# Editing a minibinder against a Toprim domain protein

Our target is a Toprim domain protein from Bacillales, possibly just one domain of it. Its site is an exposed strand edge flanked by helices.

Here is the target: MQKVIIVEGKTDQRRLEEVLAEPVTFLLTHGTLGEEELLRRLLPYEREDVYIFVDADEPGNRLRRLLGRWFPRAKHLYTRKIYREIAHTPLAYLARVLDEAHFAVREEWLLAWERKVNGKERGRRRRRGRNRHFDEEEGSEGRGT

And here is our starting binder, 63 residues long: PLEFEEGQRAANTPEAVEAAVRELLRLALKGVEASGARSARIEVTLERDPRGVDVTVRTTLYQ

Co-folded model of the target and the binder:
């Protein structure tokens, strides 16, 4: 079984490949195709280990819904709406998304992700000491009741 | 005509490039078979740079 990522275009593939540490097969939809033609083209991949990673915009959302109907077992990867496109998504964020989906990710992006987390912890340690790690909210348990 | 494309980045070794081409071609041929087209054109493109090889398979289907 081969891992396959469905993306919209070549720039998306190249962006993700900057982060990946293993060979991954990409299927490119090349923007607009008729719905019937797209499904017929992609049907043979139904039994592969399919991941859907499309842009966070209106065309991407439409494509994701269509692909989700044909690939009900496919896994869905997301960028954030504030980034809109995979090609414009920070590499550290893409690394997190791919790492959580169990792709091998380049070590430098794992280290960048760890530094972001440790930087947050380091700032908290400076204020609260070394061992403060449970309480993300200082409020009482009754807040919002 | 209907076109589709698969891509993979491979390490710059004969073995890695061959594996990438084989896998992409396997998927392309499955697509051709499923389409029912009378003929197909399959193009393999290799683009080498210092970090590796960009392998692309593009398929065009004809009625």

The binder's first strand pairs with the target's, G7 to target F26 and E5 to target L28, while its helix lies against target T25, P44, Y45 and E48. Both chains have an L27, so watch which is which.

Every structure and outcome here is computed, with no experiment behind it. Each round edits the best design so far, which we call the reference.

## Round 1: G31F

G31F is predicted to bind more tightly than the reference, our starting design. The helix glycine only grazes target P44, whereas phenylalanine lies against target R41. Binder F4 also gains contacts with target L27, L42 and Y45. This extra packing plausibly outweighs two lost polar links, from binder E6 to target Y45 and binder D54 to target K10. We keep the edit.

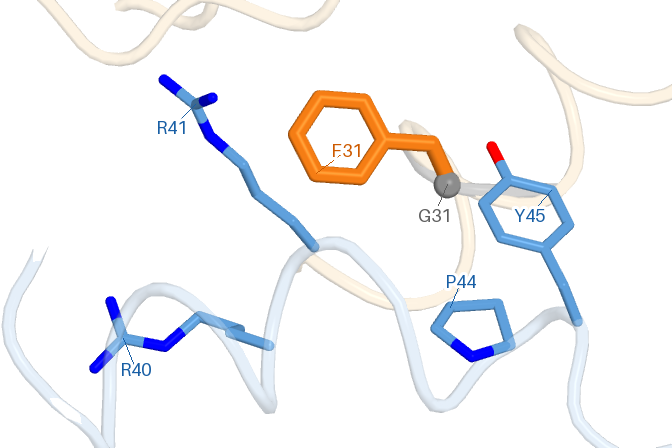
G31F near target R41, P44 and Y45, with the old side chain gray, the new one orange and target residues blue. Dashes in these pictures mark polar contacts in a single prediction; the text counts only contacts that most of the models share.

## Round 2: E6K

For E6K, the predicted verdict is strongly detrimental. The strand glutamate rests against target L27, but with lysine no reliable pose emerges. A positive charge may be poorly tolerated there, though we have no new contacts to check.

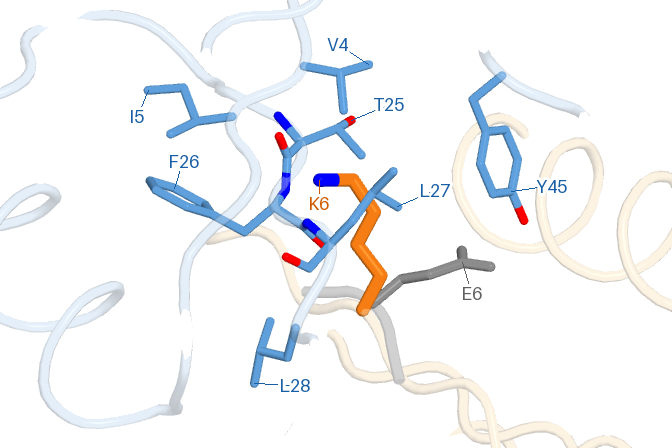
E6K, laid onto the reference's pose, near target F26, L27 and Y45.

## Round 3: F4L

In the F4L variant, the binder's predicted hold is stronger. On the first strand, phenylalanine touches target L27, R41, L42 and Y45, while leucine retains only Y45. The shrinking contacts don't explain the gain, although a smaller side chain may fit more easily. This becomes the reference.

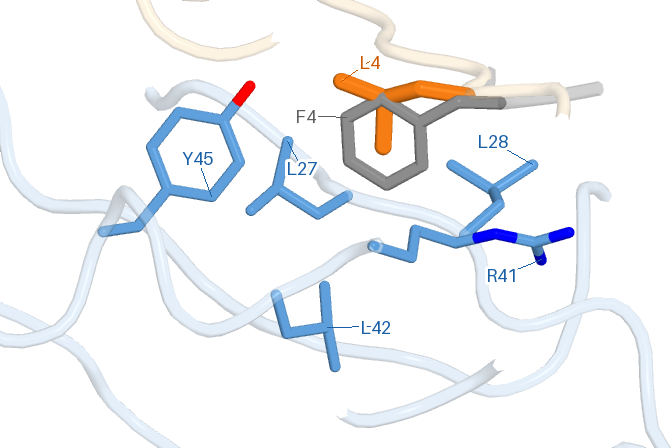
F4L beside target L27, R41, L42 and Y45.

## Round 4: A34S

With A34S in place, predicted binding is about the same. Alanine and serine both sit against target P44 from the binder's helix, and the added hydroxyl finds no evident partner. The reference stands.

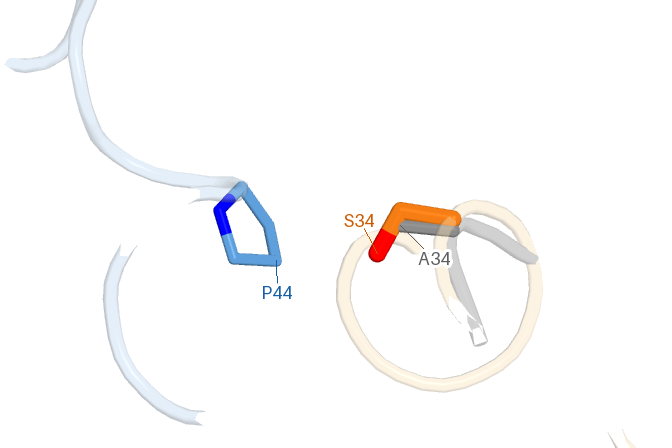
A34S beside target P44.

## Round 5: G7V and F31R

G7V with F31R is predicted to bind far more loosely, and no dependable pose is found. Valine could crowd the spot where G7 pairs with target F26, and arginine puts a positive charge where F31 meets target R41. Either could be responsible, and we keep neither.

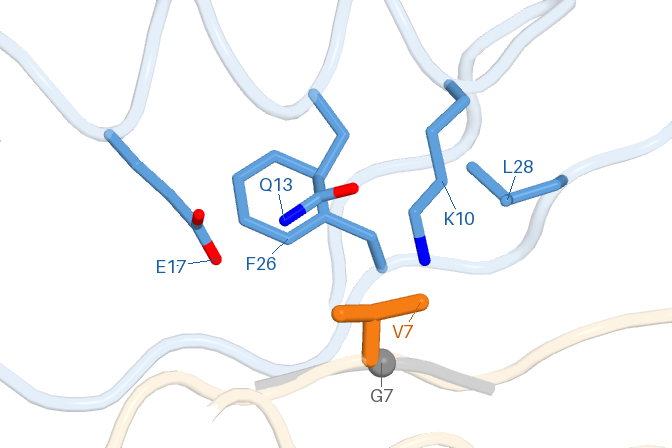
G7V near target Q13, E17, F26 and L28.

## Round 6: E6I and A34S

For E6I with A34S, the predicted verdict is beneficial. Isoleucine takes over glutamate's contact with target L27, and serine stays against target P44. Since A34S alone makes little difference, isoleucine is the likely cause, offering the leucine a nonpolar partner. Binder L4 also reaches target L27, and binder R51 forms a salt bridge with target E18. Both edits go forward.

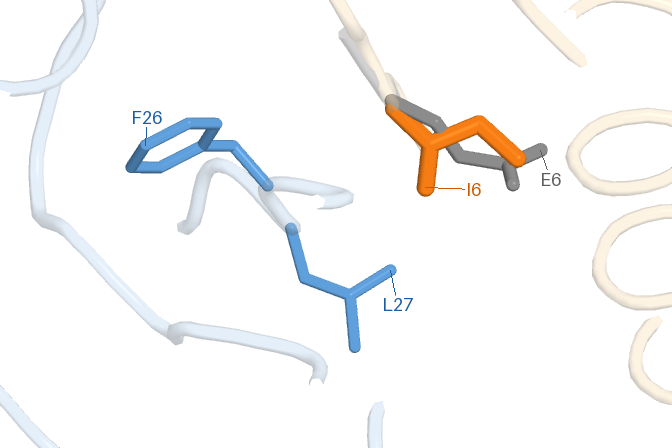
E6I beside target F26 and L27.

## Round 7: Q8E

In the Q8E variant, the modelled hold is much weaker. The strand glutamine hydrogen-bonds to target Q2 and T25 and touches P23 and V24. Glutamate keeps all but the Q2 bond, while binder R51 loses its salt bridge. Trading an amide for a negative charge may be costly so near target E17.

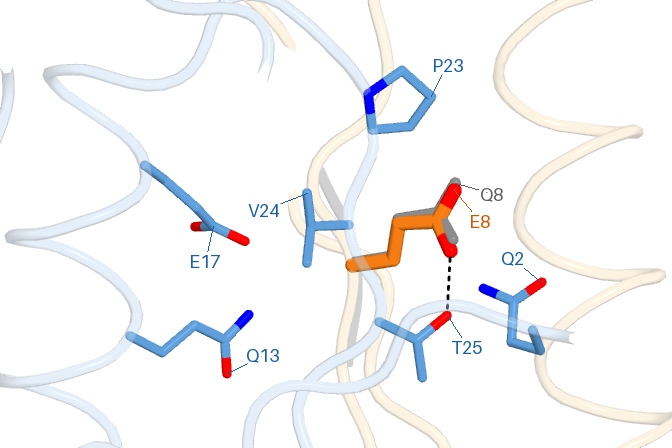
Q8E among target Q2, E17, P23, V24 and T25.

## Round 8: E3P, I6F and R51D

With E3P, I6F and R51D in place, predicted binding is stronger. Phenylalanine extends position 6 from target L27 to T25 and Y45. Loop residue 3 keeps its backbone hydrogen bond to target R41, and binder L2 adds another while leaving target E37 and R40. In another loop, D51 gives up the bridge to target E18. The broader aromatic packing is a tempting explanation, but no edit is isolated. All three go forward.

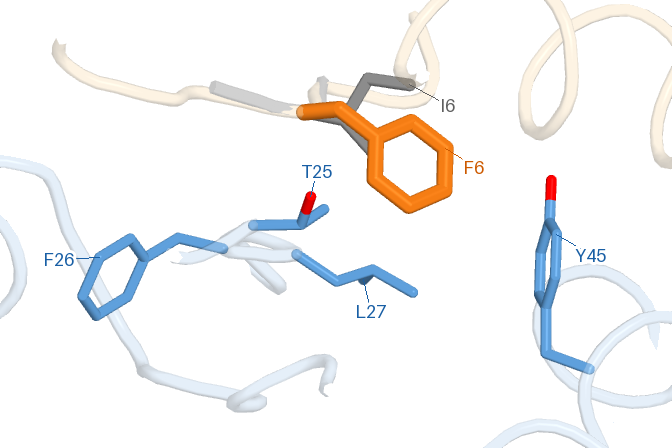
I6F against target T25, L27 and Y45.

## Round 9: F6W

F6W is predicted to bind more loosely than the reference. Tryptophan keeps phenylalanine's partners and adds target V4 and F26, but binder L27 loses target T25 and E48. The larger ring seems to gain contacts at its neighbour's expense, so F6 stays.

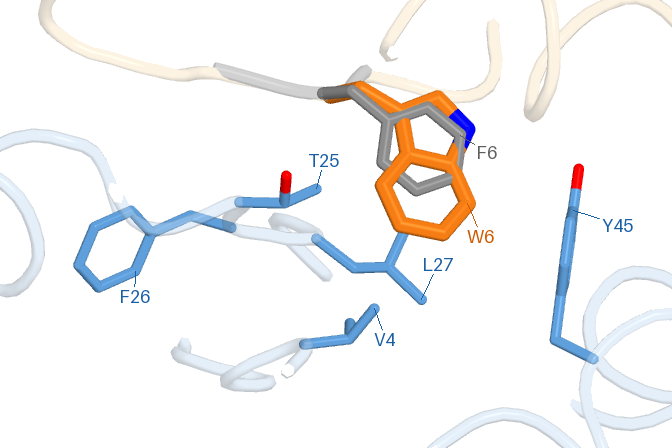
F6W among target V4, T25, F26, L27 and Y45.

## Round 10: L2Q, L27F and F31M

For L2Q, L27F and F31M together, the predicted verdict is detrimental. Each keeps its old contacts and adds one: binder Q2 reaches target L33, F27 reaches target V4, and M31 reaches target Y45. Meanwhile, binder P3 loses its bond to target R41, L4 leaves target Y45, and F6 leaves target T25. The strand may be seated less well, but we cannot blame any single edit.

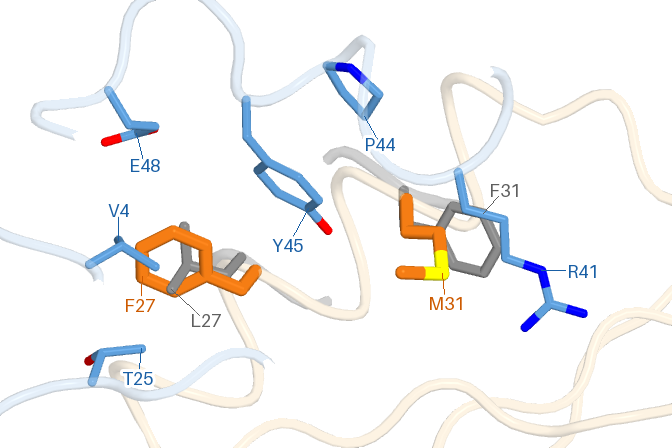
L27F and F31M near target V4, T25, R41, Y45 and E48.

## Round 11: E5A and L27A

In the variant with E5A and L27A, the computed hold is far weaker. Alanine 5 preserves strand pairing but loses the salt bridge to target K10 and the hydrogen bond to target H30. Alanine 27 keeps a backbone bond to target Y45 but loses leucine's packing against T25, Y45 and E48. Both losses could matter.

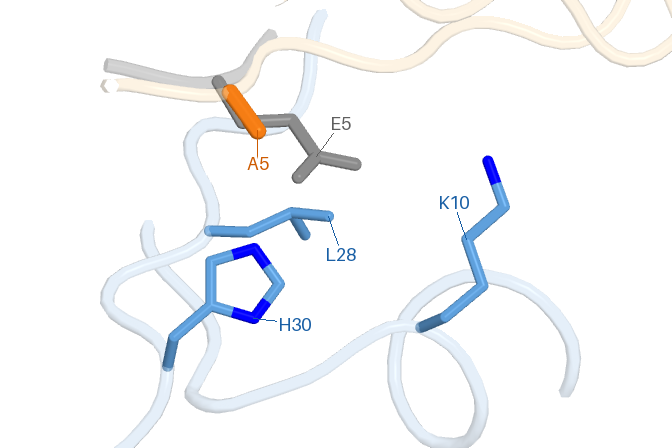
E5A near target K10, L28 and H30.

## Round 12: A20V, E23F and L27N

With A20V, E23F and L27N in the helix, predicted binding is much weaker. Position 20 makes no lasting target contact either way, and position 23 goes from brushing target T25 to touching Q2. Asparagine 27 retains target Y45 but loses T25 and E48, and both of the binder's backbone bonds to target R41 disappear. A shorter, polar residue may fill leucine's space poorly, though the edits are not separated.

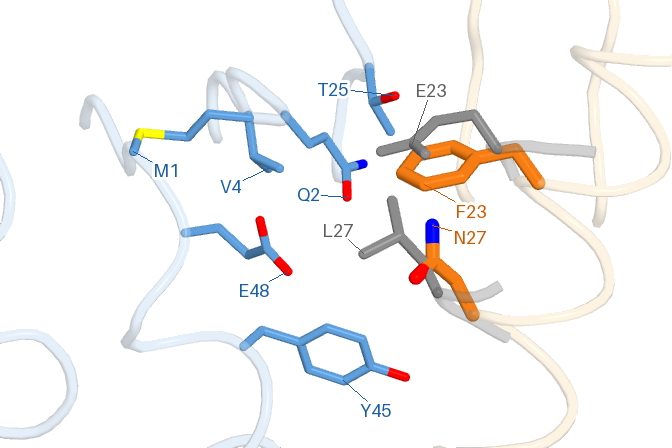
L27N and E23F near target Q2, T25, Y45 and E48.

## Round 13: L27P

L27P is predicted to bind far more loosely than the reference. Proline keeps the contacts with target Y45 but lets go of T25 and E48. Because it lacks a backbone NH, it may also distort the binder's helix.

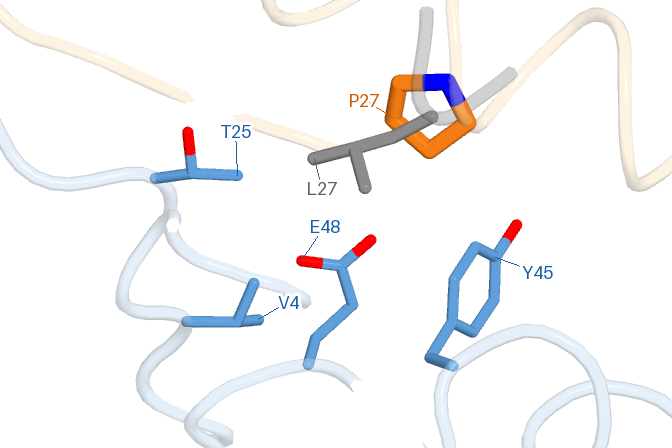
L27P near target T25, Y45 and E48.

## Round 14: A28K

For A28K, the predicted verdict is strongly detrimental. Both helix residues only skim target Y45, so their direct contacts explain little. Farther off, binder L2 and P3 lose their bonds to target R41, and L4 trades target Y45 for L33 and L42. Perhaps the long lysine displaces the start of the binder's chain.

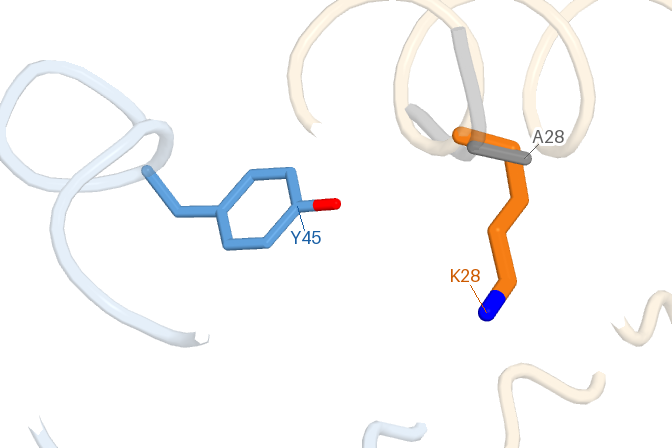
A28K near target Y45.

## Round 15: Q8D

In the Q8D variant, the predicted hold is much weaker. Glutamine touches target V24 and hydrogen-bonds to T25, whereas the shorter aspartate bonds to target Q2 instead. Binder P3 and L4 also lose target R41. Both acids fare badly here, and glutamate does so while keeping T25, which points to charge as a shared problem.

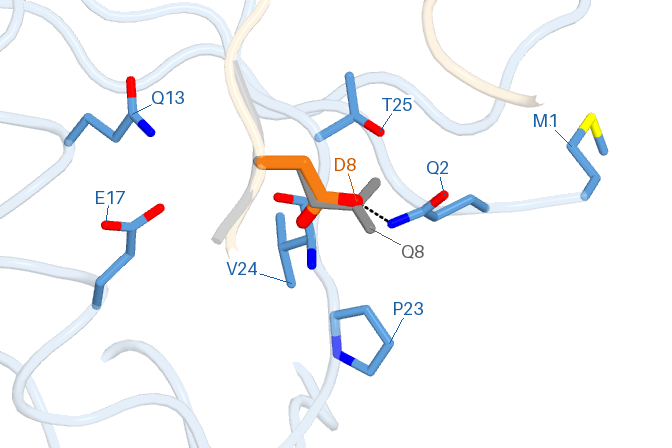
Q8D among target Q2, E17, V24 and T25.

## Round 16: L27Y

With L27Y in place, predicted binding is weaker. Tyrosine keeps leucine's contacts and adds target V4, but binder R26 loses its salt bridge to target E48. The ring may be too bulky to leave its neighbours undisturbed.

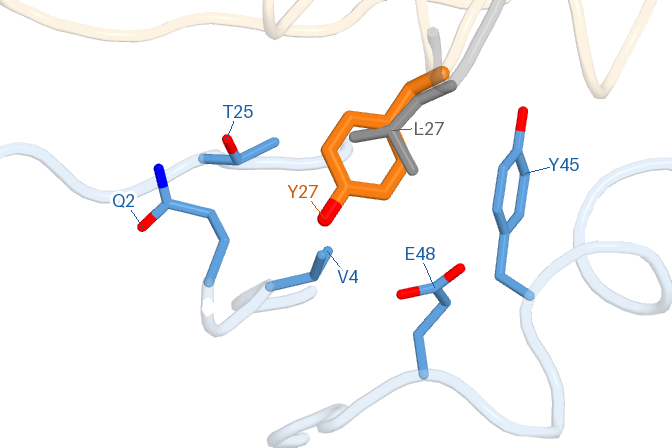
L27Y among target V4, T25, Y45 and E48.

## What this target wants

Our best design is the round 8 reference, predicted to bind far better than the start, with a confidently modelled interface. Relative to the start, it carries E3P, F4L, E6F, G31F, A34S and R51D.

Its sequence is: PLPLEFGQRAANTPEAVEAAVRELLRLALKFVESSGARSARIEVTLERDPDGVDVTVRTTLYQ

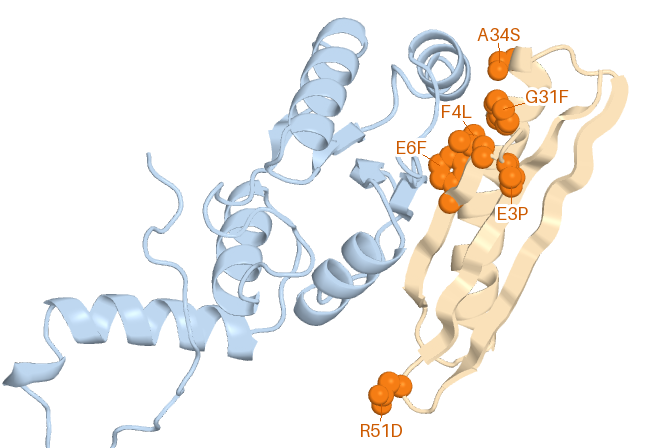
The final complex, with the target pale blue, the binder pale orange and side chains that differ from the start as orange spheres.

The predictions favor a paired strand with well-fitted nonpolar side chains around target L27, R41 and Y45. On the binder, that means leucine at 4, phenylalanine at 6 and 31, and leucine at 27, where every variant with a replacement fares worse.

Around that core, they favor neutral Q8 by target T25 and small A28, while position 34 accepts alanine or serine. The best design also keeps G7 against target F26, E5 with target K10 and H30, R26 and K30 with target E48, and backbone bonds from positions 2 and 3 to target R41, though none of these is tested alone.

They advise against lysine at 6 or 28, acids at 8, tryptophan at 6, and proline or tyrosine at 27. In these models, a larger side chain can touch more of the target and still be the poorer choice when its neighbours lose their contacts.